# Substitutions in a minibinder against a RinA family activator

The target is a phage transcriptional activator of the RinA family, from Bacillaceae.

Target sequence: MFFIDLDKQERKKMIKIIEKHLKNYNNYKVAAINIKKQIERLLPPQKMPEGTRRVTAVGNHEILENELTELEILMASIERAIAELSSIEKEFIQYRYFNSWSIEKSAMEIGYNDKALFTIRNQAMDKLIISLGGLVFTEFSKETEKIN

Starting minibinder: MAEIKLSKEMLEKLEKLLEDKSPESRKKLIKKLKDFFIANIRRAMAKGSEKLIEVAIEQFEAAASSPEGKVKLEAFKELYKAVKKEEKEEKKKQ

The two are predicted to dock like this:
């Protein structure tokens, strides 16, 4: 089927989208912790006296809750997709992206040469393109609109 | 092998979602969505990895609070059913 598989350019761009999220995963975790702390500093709406401050606190609380929800969905999506990778693929993701190690350091720690590591990376990315397909397509389609 | 098509109802929902785009951009985006979802489903099924499709559906469901998310979930499920039907028909010919 001529149109079943992704072309090489599209696959390359989709892998870049996935790599961006993997590289930022730890930043998402820190951001979620910070948002939770900001929410904890706000008084619950039912405990505040009526007034302009209560209206402002409710508005800010809702904004922070929405941001936290979106971030938690993103983090959970990444974690869920990684859970379906093989053990060696999970190690590669951990070292290369979550630890921010170089390809060379990751290969050395796993005990593979660069060619074998590239194969593992491609196998992992092929799975992630499927399991993160909604996220990948959404961001890929936005990039396509910029080119037009 | 026949080309898989989205239902008329599904196409109408996707076009409404993209009504702020030019007609040419809408057609391109809908085709890209269809081709991408089909490719992902076929690759997962060919490798015996339908668990990856289940994970993708769970993530679409988590995002389905928005109108965009609901439409994408429906489109993905419709295409999944169509690809499964296609594979059953191919097995009967074997």
């Amino acid at each position: 089927m001529f149109f079943i598989d992704l072309d090489k350019q599209e696959r390359k761009k989709m892998i870049k989208i996935i790599e961006k999220h993997l590289k930022n995963y730890n930043n998402y975790k820190v951001a979620a912790i910070n948002i939770k702390k900001q929410i904890e500093r706000l008084l619950p709406p039912q405990k505040m006296p009526e007034g302009t401050r209560r209206v402002t606190a409710v508005g800010n609380h809702e904004i922070l809750e929405n941001e936290l929800t979106e971030l938690e969905i993103l983090m959970a999506s990444i974690e869920r997709a990684i859970a379906e990778l093989s053990s060696i693929e999970k190690e590669f993701i951990q070292y290369r992206y979550f630890n921010s190690w170089s390809i060379e350091k990751s290969a050395m720690e796993i005990g593979y040469n660069d060619k074998a590591l590239f194969t593992i990376r491609n196998q992992a990315m092929d799975k992630l393109i499927i399991s993160l397909g909604g996220l990948v397509f959404t961001e890929f389609s936005k990039e396509t609109e910029k080119i037009n | 092998m026949a080309e898989i098509k989205l239902s008329k109802e599904m196409l109408e929902k996707l076009e409404k979602l993209l009504e702020d785009k030019s007609p040419e951009s809408r057609k391109k985006l809908i085709k890209k969505l269809k081709d991408f979802f089909i490719a992902n489903i076929r690759r997962a099924m060919a490798k015996g990895s339908e668990k990856l499709i289940e994970v993708a559906i769970e993530q679409f469901e988590a995002a389905a609070s928005s109108p965009e998310g609901k439409v994408k979930l429906e489109a993905f499920k419709e295409l999944y059913k169509a690809v499964k039907k296609e594979e059953k028909e191919e097995k009967k010919k074997q």

Every structure and binding outcome here comes from computational prediction, and none has been measured.

## Mutant 1: N40A+V55A

Predicted affinity for N40A+V55A shows a large decline from the starting design, which remains the running best. In binder helix 2, N40 hydrogen-bonds to the backbone of target I129 and rests against target I129 and I130. In helix 3, V55 meets target R80, E84 and S131. Alanine removes the amide and shortens both side chains, so either substitution could be responsible.

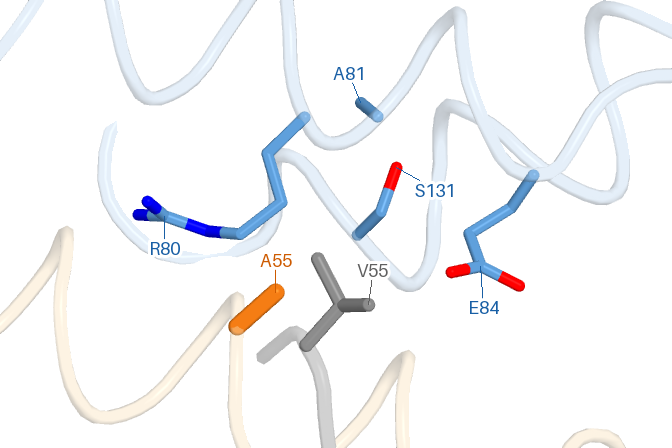
V55A beside target R80, E84 and S131, with the old side chain gray, the new one orange and target residues blue. Only one of the repeated predictions is pictured each time, with dashes for its possible hydrogen bonds; the description keeps to bonds found in a majority of the models.

## Mutant 2: A56N

For binding to the target, A56N is predicted to be very harmful. Binder A56, in helix 3, lies against target S131, and the mutant cannot be placed reliably on the target. A close approach that suits a methyl group may leave little room for an amide.

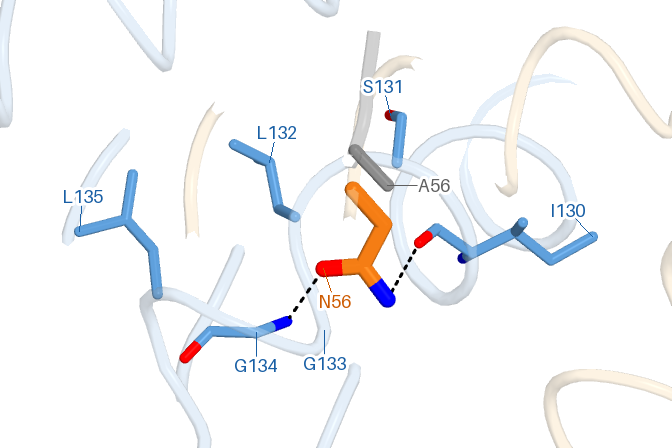
A56N with target residues I130 through L135.

## Mutant 3: E58Y+Q59L

E58Y+Q59L is expected to make a much looser binder than the running best. In helix 3, E58 forms a salt bridge with target R80, while Q59 hydrogen-bonds to the backbone of target S77 and touches target L132. The new side chains cannot reproduce those polar bonds, though their separate costs are unknown.

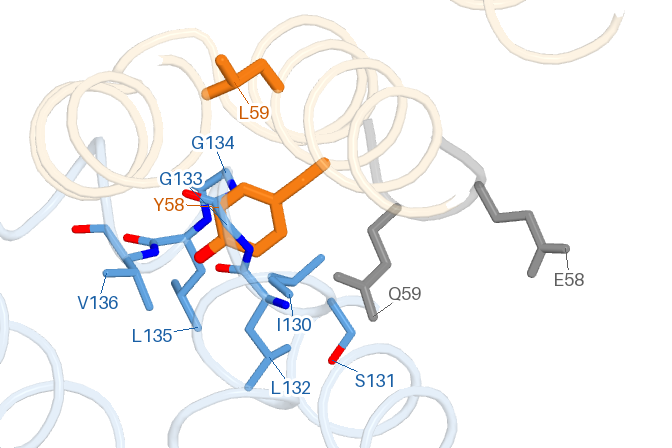
E58Y+Q59L laid onto the earlier design's pose, with target I130 through V136.

## Mutant 4: F36M

The computed binding call for F36M is greatly weakened relative to the running best. From helix 2, F36 nestles among target L6, M14, I129, G133, V136 and F137. Methionine is also hydrophobic, yet gives no dependable complex, suggesting that this patch prefers a broad, rigid ring.

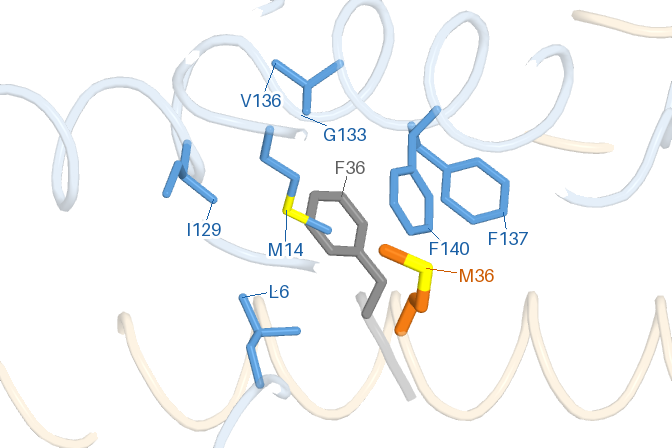
F36M among target L6, M14, I129, G133, V136 and F137.

## Mutant 5: S25E+K32A

Predicted affinity for S25E+K32A shows no real departure from the running best, and the pair is not kept. Both sit in helix 2. Position 25 makes no lasting target contact in either form. K32 only grazes target E10, F137 and T144, and alanine still grazes F137. Elsewhere, binder R43 trades its salt bridge with target D126 for contact with target L6, so that bridge may be dispensable.

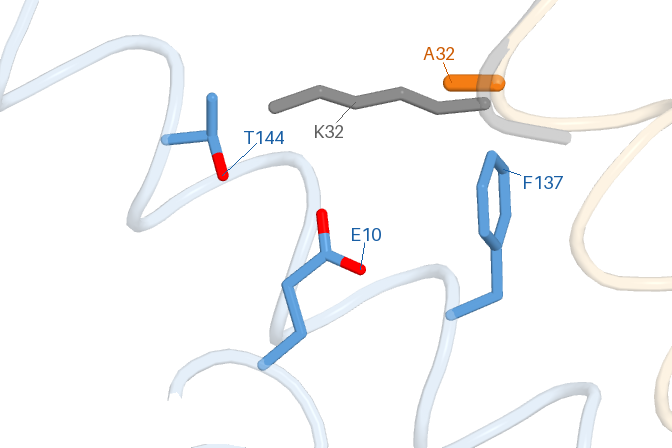
K32A near target E10, F137 and T144.

## Mutant 6: R43F+A44L

For modelled binding, R43F+A44L is very harmful. In helix 2 of the running best, R43 pairs with target D126 and A44 sits against target I130. The mutant removes a charge and enlarges a small contact residue at once, so the cause is ambiguous.

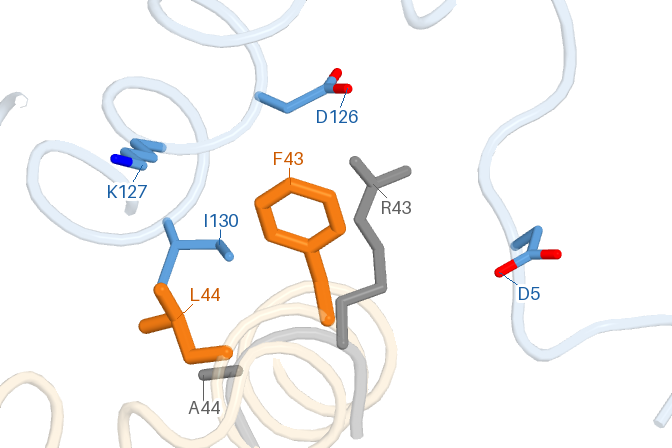
R43F+A44L laid onto the earlier design's pose, near target D5, D126, K127 and I130.

## Mutant 7: A44L

A44L alone is expected to make a much looser binder, again without a reliable bound arrangement. This substitution is therefore enough to explain the previous result. Leucine probably crowds target I130 where alanine fits closely.

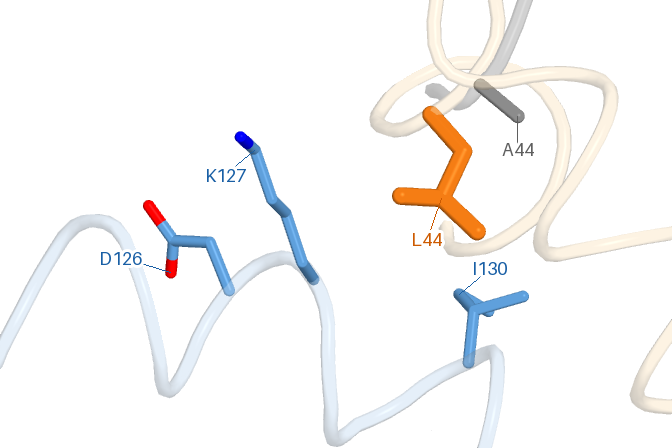
A44L beside target D126, K127 and I130.

## Mutant 8: R42H+A44L

With R42H+A44L, computed binding is greatly weakened relative to the running best. Binder R42, in helix 2, only brushes target M1 and I4. Because leucine facing target I130 is already damaging alone, this mutant says little about histidine.

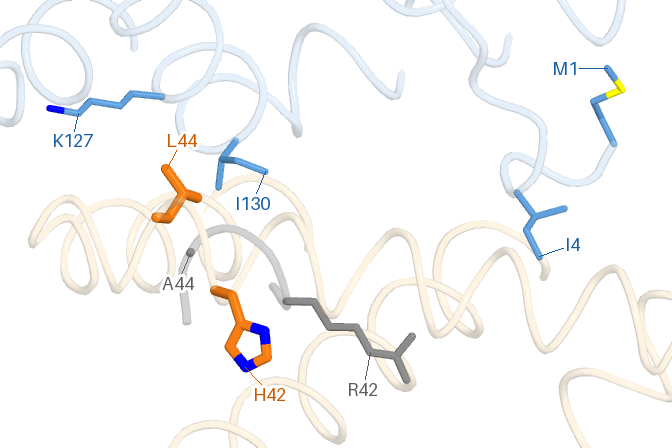
R42H+A44L with target M1, I4, K127 and I130.

## Mutant 9: F36S

Predicted affinity for F36S falls far below the running best. Serine is small and polar, and presumably leaves the hydrophobic surface around target M14, I129 and F137 uncovered. As with methionine, losing the ring leaves no convincing complex.

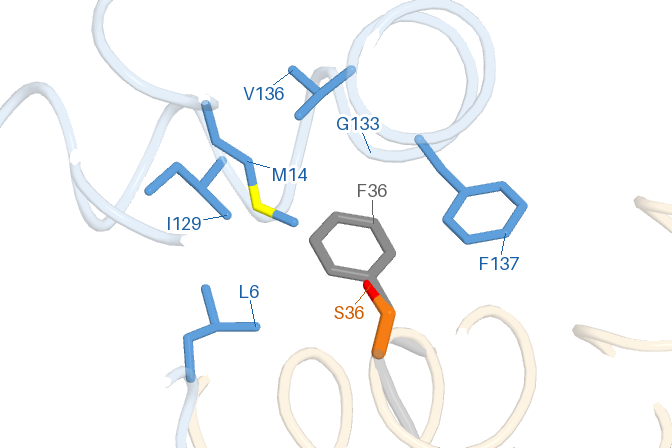
F36S laid onto the earlier design's pose, among target L6, M14, I129 and F137.

## Mutant 10: R43F+K72Q

For binding to the target, R43F+K72Q is predicted to be very harmful. Phenylalanine cannot replace the salt bridge from binder R43 to target D126, and glutamine may not preserve the hydrogen bond from K72, in helix 4, to target T138. Neither substitution is isolated, but mutant 5 suggests that more than the missing bridge is involved.

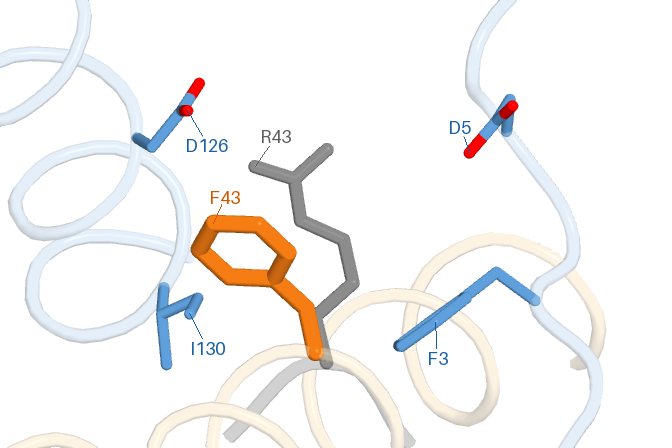
R43F near target F3, D5, D126 and I130.

## Mutant 11: S49E

S49E is expected to make a tighter binder and becomes the running best. S49, in a binder loop, has no persistent target contact, whereas glutamate just reaches target K127. Binder R43 also gains contact with target L6 and I130 while losing its bridge to target D126. Attraction to the lysine may help, although so faint a contact is only a partial explanation.

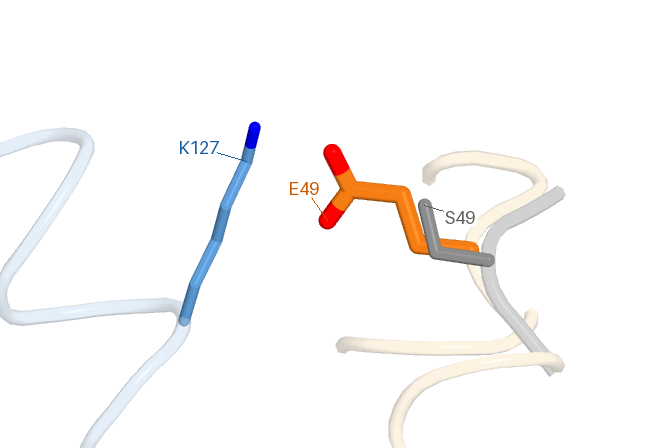
S49E beside target K127.

## Mutant 12: F36G+K51D

The computed binding call for F36G+K51D is greatly weakened relative to the new running best. K51, in helix 3, touches target E84 and lies near the like charge of target R80, so aspartate might exchange one repulsion for another. Given the other position 36 mutants, removing the ring from target M14, I129 and F137 is the likelier cause.

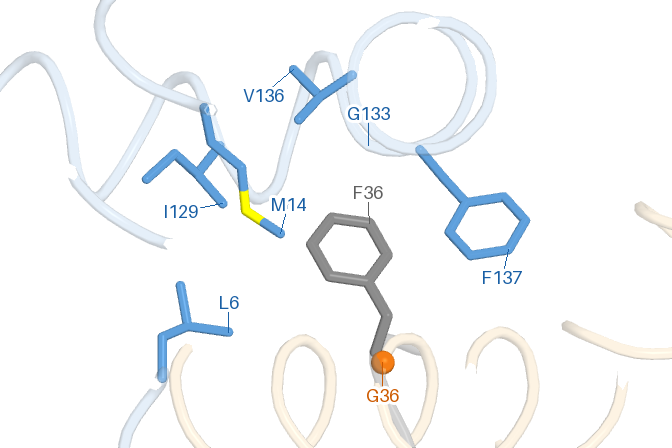
F36G laid onto the earlier design's pose, among target M14, I129, G133 and F137.

## Mutant 13: A56N

Predicted affinity for A56N, now alongside S49E, declines from the running best. This time a complex is modelled, with alanine's contact on target S131 replaced by hydrogen bonds to the backbone of target I130, G133 and G134. Binder R43 loses contact with target L6. The new bonds apparently do not repay the cost of accommodating a larger, polar group.

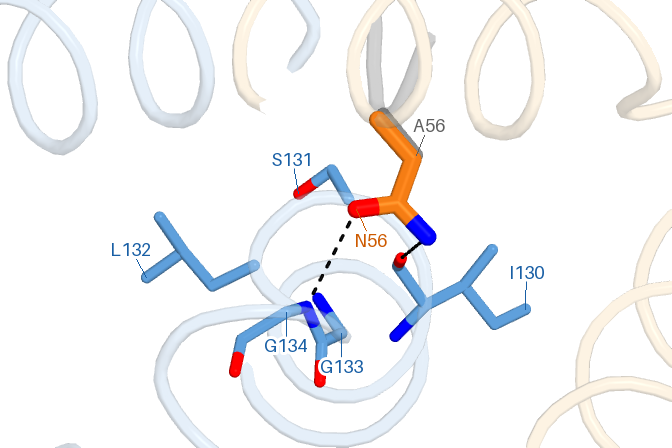
A56N with target residues I130 through G134.

## Mutant 14: R42H+E90T

For modelled binding, R42H+E90T is beneficial, and both substitutions are carried forward. In the running best, R42 leans on target I4. Histidine instead lies against target F3 and hydrogen-bonds to the I4 backbone, while binder I38 and A39 pick up target I4 and D5, respectively. Position 90, in helix 4, makes no stable contact either way. A better grip on the target's N-terminal loop is a plausible reason, but neither substitution is tested alone.

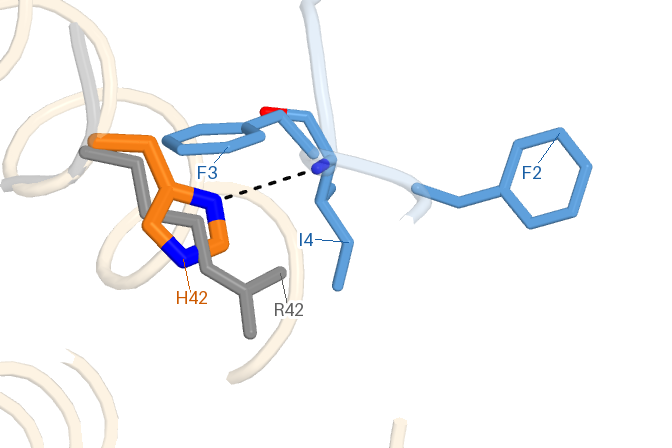
R42H beside target F2, F3 and I4.

## Mutant 15: E49F+A62G

E49F+A62G is expected to make a much looser binder than the running best. Loop residue E49 lightly touches target K127, and A62 lightly touches target I73. Such marginal contacts explain little. Phenylalanine does remove the previously helpful glutamate, and glycine may destabilize helix 3.

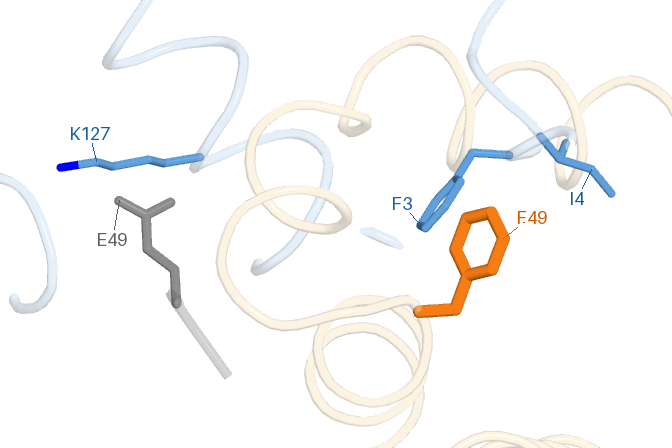
E49F laid onto the earlier design's pose, with target F3, I4 and K127.

## Mutant 16: Q59N+F60L

With Q59N+F60L, computed binding improves, giving a new running best. In helix 3, Q59 rests against target S77 and L132. The shorter asparagine hydrogen-bonds to target S77, R80 and the backbone of S131, while leucine keeps the contact F60 makes with target G134. Binder K32 gains contact with target F137 and F140, although binder E58 loses its salt bridge to target R80. A better placed amide may explain the gain, but the credit belongs to the pair.

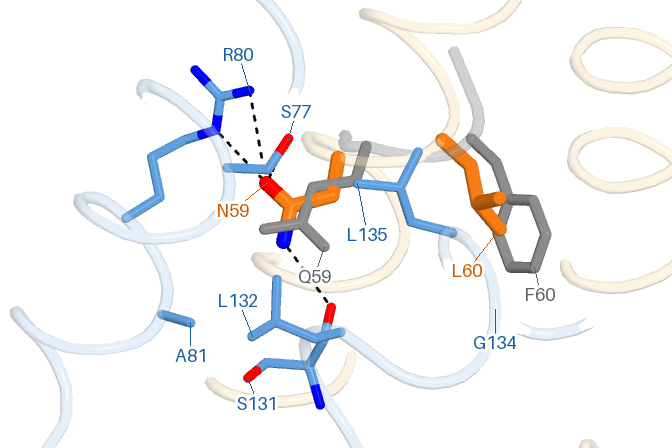
Q59N+F60L with target S77, R80, S131, L132 and G134.

## Mutant 17: V55Y

Predicted affinity for V55Y drops steeply from the running best, and it is not kept. Valine in helix 3 touches target R80, E84 and S131, whereas tyrosine retains only E84. The ring is probably too large for this site, and salt bridges gained from binder K47 to target D126 and binder E58 to target R80 do not compensate.

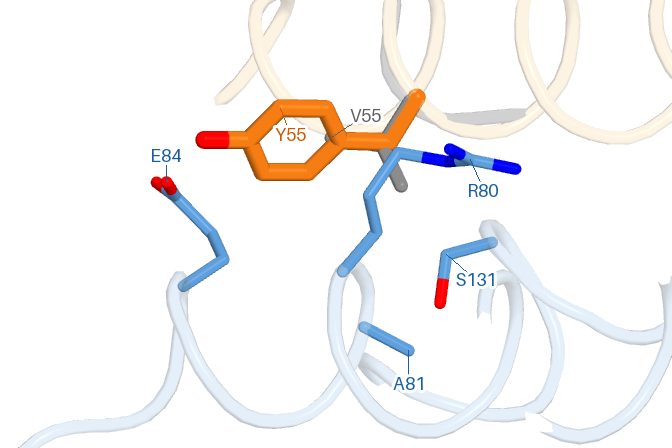
V55Y beside target R80, A81, E84 and S131.

## What this target wants from a binder

The best design is mutant 16, which carries R42H+S49E+Q59N+F60L+E90T. It is predicted to bind far better than the start, through a confidently modelled interface.

Final sequence: MAEIKLSKEMLEKLEKLLEDKSPESRKKLIKKLKDFFIANIHRAMAKGEEKLIEVAIENLEAAASSPEGKVKLEAFKELYKAVKKEEKETKKKQ

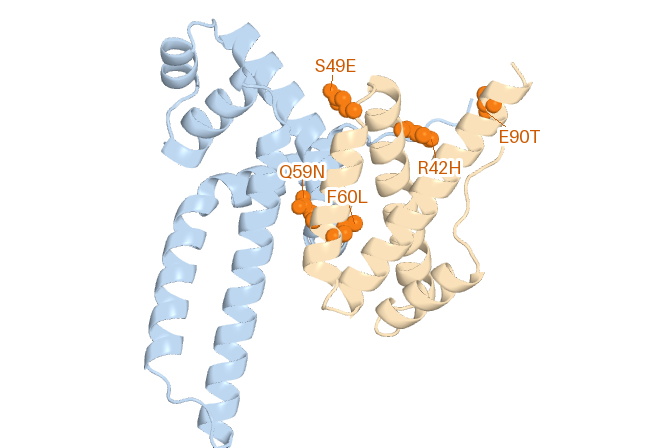
The final complex, with the target pale blue, the binder pale orange and side chains that differ from the start as orange spheres.

The predictions favor an interface carried by binder helices 2 and 3. They call for an aromatic F36 against target L6, M14, I129 and F137, and for compact side chains at close approaches: A44 at target I130, and V55 and A56 at target S131.

Polar groups appear to suit binder positions 40 and 59, where asparagines bond to the target's I129 backbone and to its S77, R80 and S131, respectively. The favored design also has H42 against target F3, L60 against target G134, R43 paired with target D5, and K72 bonded to the backbone of target G134 and L135. Evidence for all of these comes from paired substitutions, whereas an acidic E49 near target K127 is favored on its own.

The predictions disfavor replacing the binder's ring at position 36 or adding bulk at 44, 55 or 56, even when new hydrogen bonds or salt bridges come with it.